Biochemist: A tyrosine, the middle one of three in a row, sits in the site this antibody Fv faces on a glutaredoxin domain-containing protein from Negativicutes.

The target: MKKITVLYMDGCPYCRNAARAMDELEKAYSAYEAVPVEWIEETREGEKAQAFAKEYYYVPSMFVDGAKLYEAKPGESYEECKRCVEAVFQAAVD

The starting Fv: VH: QVQLQQSGPRLVRPSQTLSLTCAISGDSVTGSHVAWSWIRQSPSRGLEWLGRTIYRGKWKDDYAVSVKSRITVNPDTSRNQFTLQLNSVTPEDTALYYCAREPDPDGSYTFYFDYWGQGTLVTVSS VL: QSALTQPASVSGSPGQSITISCTGTSSDEDLMDLVSWYQQHPDKAPKVLLYEASKRPSGVSSRFSGSKSGNTASLTISGLQAEDQADYHCSSVTSDGLVVFGGGTKLTVL

Backbone model:
């Protein structure tokens, strides 16, 4: 079971969608609830975020074992967000 | 009050590099949640966004596909300005060039331009 | 290539309402929620009127309003005035965050 690392920014609506999607998926599947998740706010925790800085542009961005598996896109719907977040959980439990 | 003041040459020869400067007052080029863009306008192409730079702990850039191989947008934190560098120009690069401020106050990626420079007409000709 | 289509011109009389359309060629209707509108008078830089399809920055008259339906965004100018005679531009973005502009609309106030 691998850790999910999420780069995010306070107040970002895409980040709120991702957090809601993760909560819904964790409630639906106990295997996902067991996955460790680290949230790094890119400004307040800039030192931690620096390790990922060349690998993402938009927040939220989600990494598993150093690989970016999801990055939000402008105009993305909640349903697209949730589908992508589920793929990240599937990769983490593998 | 935010103001953007442009400077740079008005005539550039084909194959040379076009360089323009945008000086910022009333804001900082390293300001949180603000990107700095270049946009040009010509009769044949209308308004055309060229690229942006933004400081988010590091400088991050996006460039329009049509110019990506030739463009650089450079911040200068010591002078509080940013520059456009467009290499290998042709007469098709003749246009009125604008710099603009692109706010994104909460990371919602709004992609609009609230303050514009005065414009610089650049002619690319022999 | 522009992904946004605007009518080349529209006209109206003082006091009327007029609407200018901006239609995406993309099937991604969500990107039309990110449309911005600009007014440009001759020899002047554009001035933002609306962003996120319908939001109005501070200082912009409530006579300017915006809406989106499907892949079409609309700018409505109510109570048309002579000073509204200008070019109007829409913009949106690609899914990669690259800004695109429409071809522009010349508004004539008769």
């Amino acid at each position: 079971m691998k850790k999910i690392t999420v780069l995010y920014m306070d107040g970002c609506p895409y980040c709120r969608n991702a957090a809601r999607a993760m909560d819904e998926l964790e409630k639906a599947y106990s295997a996902y609830e067991a996955v460790p998740v680290e949230w790094i706010e890119e400004t307040r925790e800039g030192e931690k975020a620096q390790a990922f800085a060349k690998e993402y542009y938009y927040v939220p961005s989600m990494f598993v074992d150093g690989a970016k598996l999801y990055e939000a896109k402008p105009g993305e719907s909640y349903e697209e967000c949730k589908r992508c977040v589920e793929a990240v959980f599937q990769a983490a439990v593998d | 009050q935010v103001q953007l003041q442009q400077s740079g040459p008005r005539l550039v020869r084909p194959s040379q590099t076009l360089s323009l400067t945008c000086a910022i007052s009333g804001d900082s080029v390293t300001g949180s949640h603000v990107a700095w863009s270049w946009i040009r306008q010509s009769p044949s192409r209308g308004l055309e966004w060229l690229g942006r730079t933004i400081y988010r702990g590091k400088w991050k850039d996006d460039y329009a596909v049509s110019v990506k191989s030739r463009i650089t947008v450079n911040p200068d934190t010591s002078r509080n300005q940013f520059t456009l560098q467009l290499n290998s120009v042709t007469p098709e690069d003749t246009a009125l060039y604008y710099c603009a401020r692109e706010p994104d106050p909460d990371g919602s990626y709004t992609f609009y331009f609230d303050y514009w420079g005065q414009g610089t007409l650049v002619t690319v000709s022999s | 290539q522009s992904a946004l289509t605007q009518p080349a011109s529209v006209s109206g009389s003082p006091g009327q309402s007029i609407t200018i359309s901006c239609t995406g060629t993309s099937s991604d209707e969500d990107l039309m929620d990110l449309v911005s509108w600009y007014q440009q008078h001759p020899d002047k830089a554009p001035k933002v009127l609306l962003y996120e399809a319908s939001k109005r920055p501070s200082g912009v008259s409530s006579r300017f309003s915006g809406s989106k339906s499907g892949n079409t965004a609309s700018l409505t100018i109510s109570g048309l005035q002579a000073e509204d005679q200008a070019d109007y531009h829409c913009s949106s973005v690609t899914s990669d965050g690259l800004v695109v502009f429409g071809g522009g609309t010349k508004l004539t106030v008769l």

Structural biologist: Every structure and binding effect here is computed, not measured. Numbering runs sequentially along each chain, and each design is built on, and compared with, the best design so far.

Biochemist: What does heavy-chain p.Tyr109Met / light-chain p.Asp30Gly do?

Structural biologist: That is a far better predicted binder, and both swaps stay. In CDR-H3, methionine gives up tyrosine's hydrogen bond to the target's Val59 backbone, but keeps target Tyr14 and Tyr58 and adds Ala72, Lys73 and Pro74. Its flexibility may suit that largely nonpolar surface, though light-chain Gly30, which loosens contact with target Gly75, could contribute.

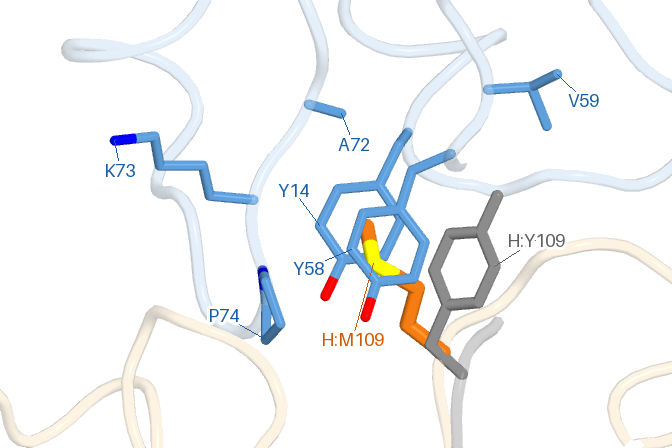
Heavy-chain p.Tyr109Met, old side chain gray and new orange, with target residues including Tyr14, Tyr58 and Pro74 in blue. Each close-up shows one of several predicted models, with close polar atoms joined by dashes; the description keeps to bonds found in a majority of the models.

Biochemist: And heavy-chain p.Arg52Gly / light-chain p.Leu31Ser?

Structural biologist: It is a poorer predicted binder. The leucine's packing against target Pro74 disappears, as does the arginine's faint contact with target Tyr57. Either truncation could be responsible.

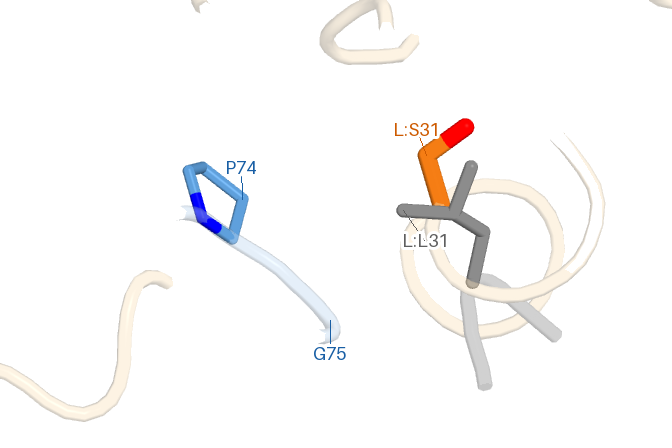
Light-chain p.Leu31Ser beside target Pro74 and Gly75.

Biochemist: What about heavy-chain p.Ser108Asp?

Structural biologist: This design is a poorer predicted binder. Serine rests against target Pro13, whereas aspartate only grazes Gly11, Pro13 and Tyr14. A charge without a partner may be costly there.

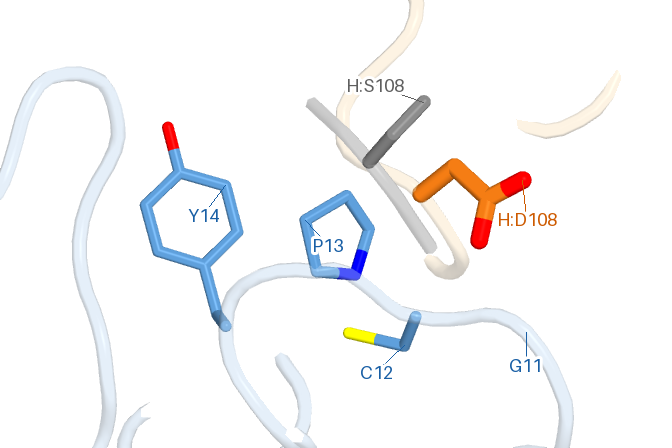
Heavy-chain p.Ser108Asp near target Gly11, Pro13 and Tyr14.

Biochemist: Heavy-chain p.Phe111Ile / light-chain p.Thr94Ala?

Structural biologist: A far poorer predicted binder. Phenylalanine lies against target Tyr58 and Pro74, and isoleucine holds neither. The light-chain position skims target Pro74 either way, so I suspect the missing ring.

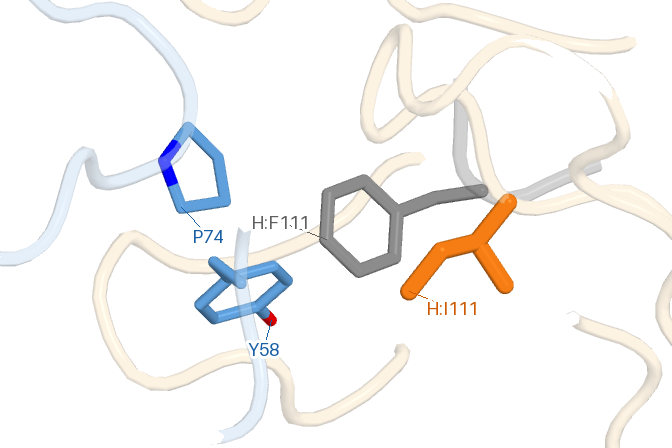
Heavy-chain p.Phe111Ile with target Tyr58 and Pro74.

Biochemist: How does heavy-chain p.Lys60Thr fare?

Structural biologist: It is a poorer predicted binder. Threonine still meets target Tyr57, but hydrogen bonds vanish between heavy-chain His33 and target Glu42, and between heavy-chain Lys58 and the target's Lys54 backbone. The cost may be indirect.

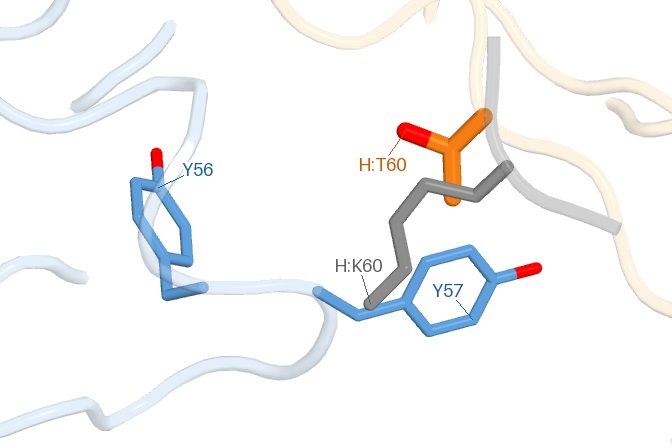
Heavy-chain p.Lys60Thr beside target Tyr56 and Tyr57.

Biochemist: And heavy-chain p.Lys58Ile / p.Asp104Gln?

Structural biologist: The result is a better predicted binder, so both carry forward. In CDR-H2, isoleucine drops the hydrogen bond to target Lys54 but covers both Ala53 and Lys54, while heavy-chain Lys60 gains hydrogen bonds to the target backbone at Ala53 and Tyr56. A nonpolar residue may seat this loop better. Heavy-chain position 104 makes no lasting contact either way, though it could act indirectly.

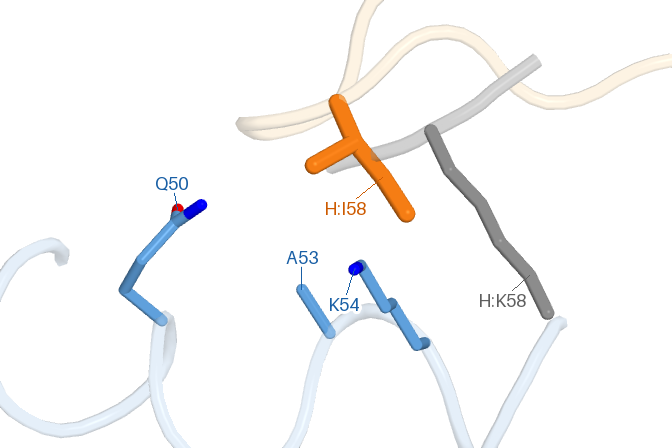
Heavy-chain p.Lys58Ile with target Gln50, Ala53 and Lys54.

Biochemist: What of heavy-chain p.Ile58Trp / light-chain p.Leu34Trp?

Structural biologist: It is a far poorer predicted binder. The isoleucine fits against target Ala53 and Lys54, the leucine against Pro74. Tryptophan may be too bulky at either spot, but the complex cannot be modelled reliably, so the new contacts are unknown.

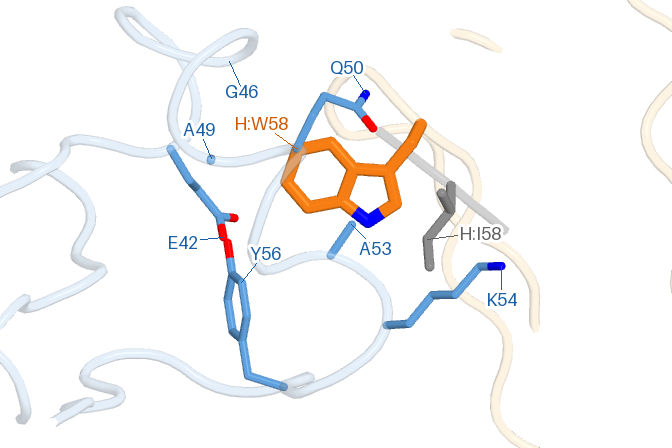
Heavy-chain p.Ile58Trp with target Gln50, Ala53 and Lys54.

Biochemist: Heavy-chain p.Arg56Lys / p.Phe111Asn?

Structural biologist: That makes a poorer predicted binder. Lysine keeps arginine's hydrogen bond to the target's Tyr57 backbone but, despite its charge, loses the salt bridge to Glu42. Asparagine lets go of target Pro74. Both losses plausibly matter.

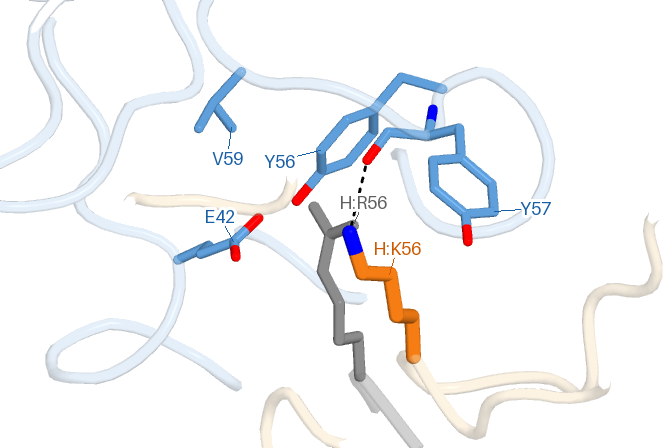
Heavy-chain p.Arg56Lys with target Glu42 and Tyr57.

Biochemist: What happens with heavy-chain p.Gly107Ile?

Structural biologist: It is a poorer predicted binder. Glycine brushes target Met9, Cys12 and Val59. Isoleucine presses on Met9, but hydrogen bonds to target Thr43 and Tyr57 are lost elsewhere, suggesting that the bulk shifts the fit.

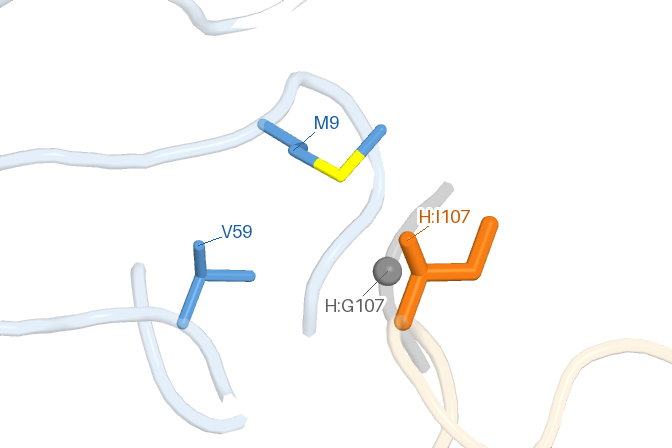
Heavy-chain p.Gly107Ile near target Met9 and Val59.

Biochemist: And heavy-chain p.Gly107Val / light-chain p.Leu34Tyr?

Structural biologist: This one is a far poorer predicted binder. Valine settles against target Cys12, and tyrosine keeps target Pro74 while adding a hydrogen bond to Tyr14. Yet heavy-chain His33 loses target Met9 and Thr43. The local gains may come with crowding.

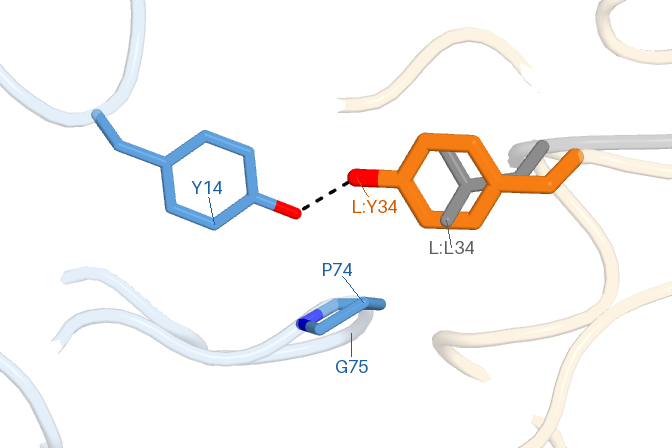
Light-chain p.Leu34Tyr with target Tyr14, Pro74 and Gly75.

Biochemist: How about heavy-chain p.Asp106Ser / p.Met109Tyr?

Structural biologist: A poorer predicted binder. Serine skims the target's Met9 to Cys12 stretch much as aspartate does. Tyrosine recovers the bond to target Val59 but surrenders Ala72, Lys73 and Pro74, hinting that broad packing outweighs that bond.

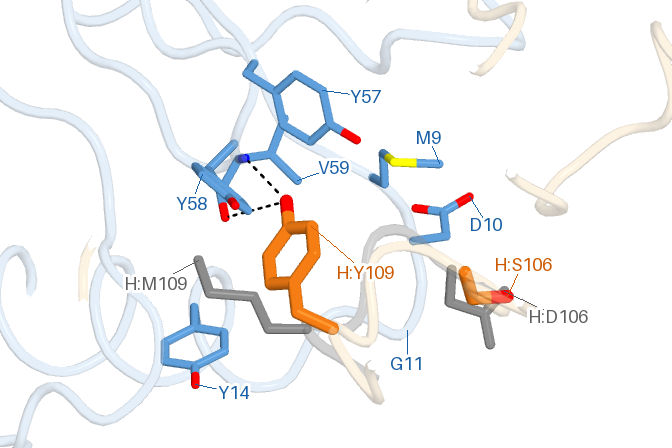
Heavy-chain p.Asp106Ser / p.Met109Tyr with target Met9, Tyr14, Tyr58 and Val59.

Biochemist: Light-chain p.Leu34Lys?

Structural biologist: It is a far poorer predicted binder. This CDR-L1 leucine leans on target Pro74, while lysine leaves it and scarcely reaches Tyr14. As a lone swap, it suggests that the proline ring needs a nonpolar neighbor here.

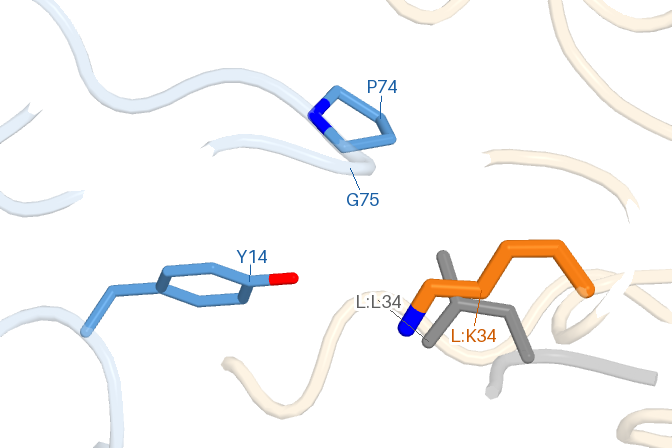
Light-chain p.Leu34Lys near target Tyr14 and Pro74.

Biochemist: What does heavy-chain p.Asp106Leu / light-chain p.Ser95Trp give?

Structural biologist: A far poorer predicted binder. The aspartate lightly touches target Met9 through Cys12, and the serine target Lys73 and Pro74. No trustworthy arrangement emerges for their replacements, so contacts cannot explain the result.

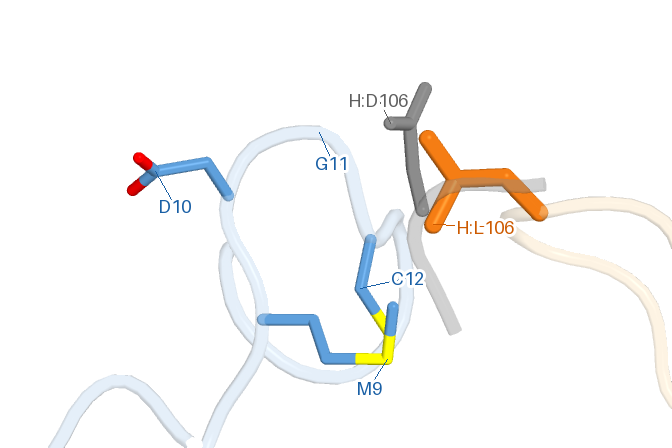
Heavy-chain p.Asp106Leu beside target Met9 through Cys12.

Biochemist: And heavy-chain p.Gly57Leu?

Structural biologist: That is a better predicted binder and becomes the best design so far. Glycine hardly reaches target Gln50. Leucine lies across target Glu42 and the helical residues Gly46, Ala49, Gln50 and Ala53, and its backbone hydrogen-bonds to Gln50. The helix's glycine and alanines probably leave a shallow hollow that leucine fills.

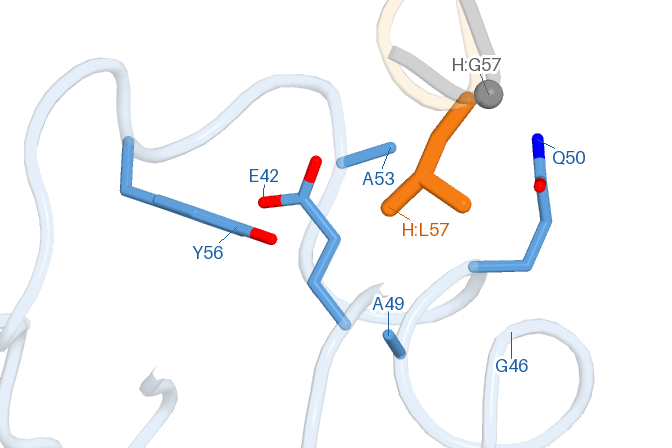
Heavy-chain p.Gly57Leu with target Gly46, Ala49, Gln50 and Ala53.

Biochemist: Heavy-chain p.Gly107Pro / p.Phe111Arg?

Structural biologist: The design is a poorer predicted binder. Proline gains packing against target Met9 and Cys12, but arginine abandons target Pro74 and merely brushes Tyr57 and Tyr58. Either a stiffer loop or the lost aromatic ring could account for it.

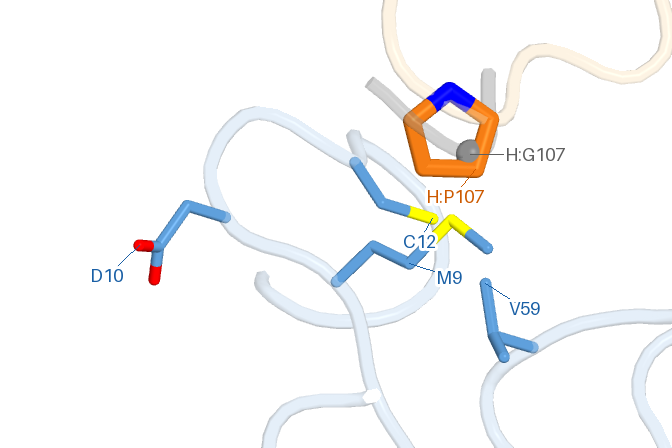
Heavy-chain p.Gly107Pro near target Met9 and Cys12.

Biochemist: What about heavy-chain p.Ile54Val / p.Ser108Gly?

Structural biologist: It is a comparable predicted binder, and neither swap is kept. Valine grazes target Tyr57 as isoleucine does, and glycine exchanges a faint contact with target Pro13 for one with Tyr58. Little seems to depend on these marginal contacts.

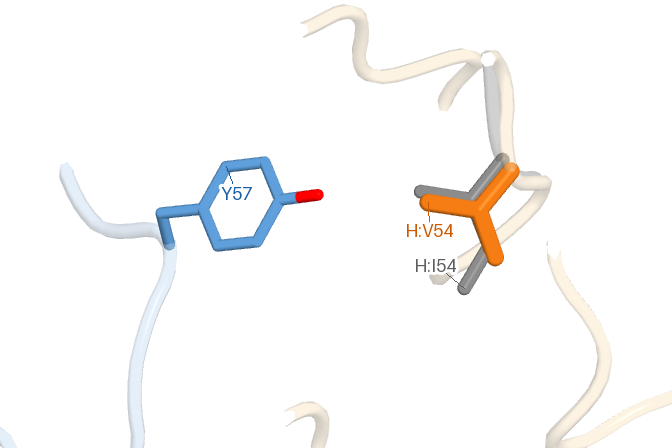
Heavy-chain p.Ile54Val beside target Tyr57.

Biochemist: And heavy-chain p.Ser108Pro / light-chain p.Leu31Phe?

Structural biologist: Predicted binding is about unchanged, so the best design so far stands. Proline trades serine's slight touch on target Pro13 for packing against Tyr58 and Val59. Phenylalanine loses leucine's hold on target Pro74 and Gly75, while light-chain Glu29 gains hydrogen bonds to target Ser77. Gains and losses may cancel.

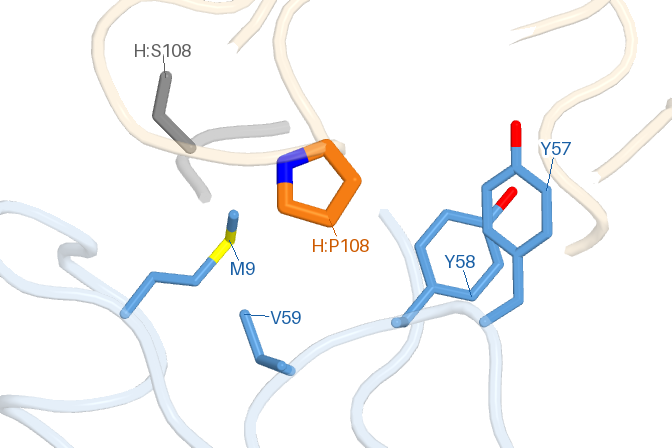
Heavy-chain p.Ser108Pro near target Tyr58 and Val59, with the old binder laid onto the new pose.

Biochemist: Which design ranks highest overall?

Structural biologist: The one with heavy-chain p.Gly57Leu / p.Lys58Ile / p.Asp104Gln / p.Tyr109Met and light-chain p.Asp30Gly. It is a far better predicted binder than the start, with a confidently modelled interface.

Its sequence: VH: QVQLQQSGPRLVRPSQTLSLTCAISGDSVTGSHVAWSWIRQSPSRGLEWLGRTIYRLIWKDDYAVSVKSRITVNPDTSRNQFTLQLNSVTPEDTALYYCAREPQPDGSMTFYFDYWGQGTLVTVSS VL: QSALTQPASVSGSPGQSITISCTGTSSDEGLMDLVSWYQQHPDKAPKVLLYEASKRPSGVSSRFSGSKSGNTASLTISGLQAEDQADYHCSSVTSDGLVVFGGGTKLTVL

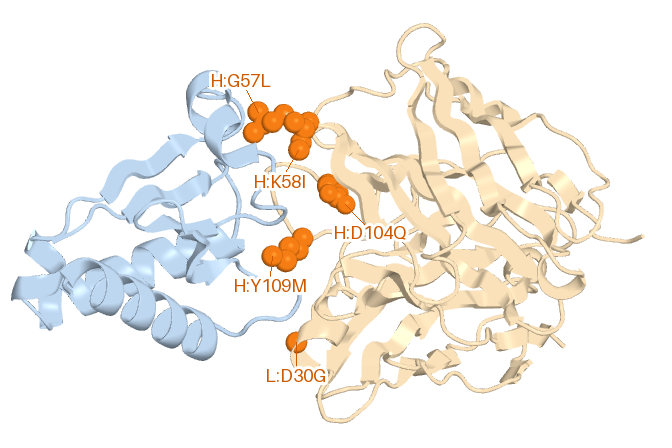
The whole final complex, target pale blue and binder pale orange, with side chains that differ from the start as orange spheres.

Biochemist: So what does this target want from a binder?

Structural biologist: The predictions favor nonpolar cover for target Pro74: flexible heavy-chain Met109, aromatic heavy-chain Phe111, and light-chain Leu34, with light-chain Leu31 apparently more negotiable. They also favor aliphatic heavy-chain Leu57 and Ile58 against the target helix around Ala53. Long basic side chains supply the polar anchors, with heavy-chain Arg56 pairing with target Glu42 and heavy-chain Lys60 bonding to the target backbone.

Lone swaps argue against lysine at light-chain 34 and, on the heavy chain, against threonine at 60, bulk in place of Gly107, and aspartate at the otherwise tolerant 108. Replacing heavy-chain Phe111 or putting an aromatic ring at light-chain 34 also looks unfavorable, though that evidence comes only from paired swaps.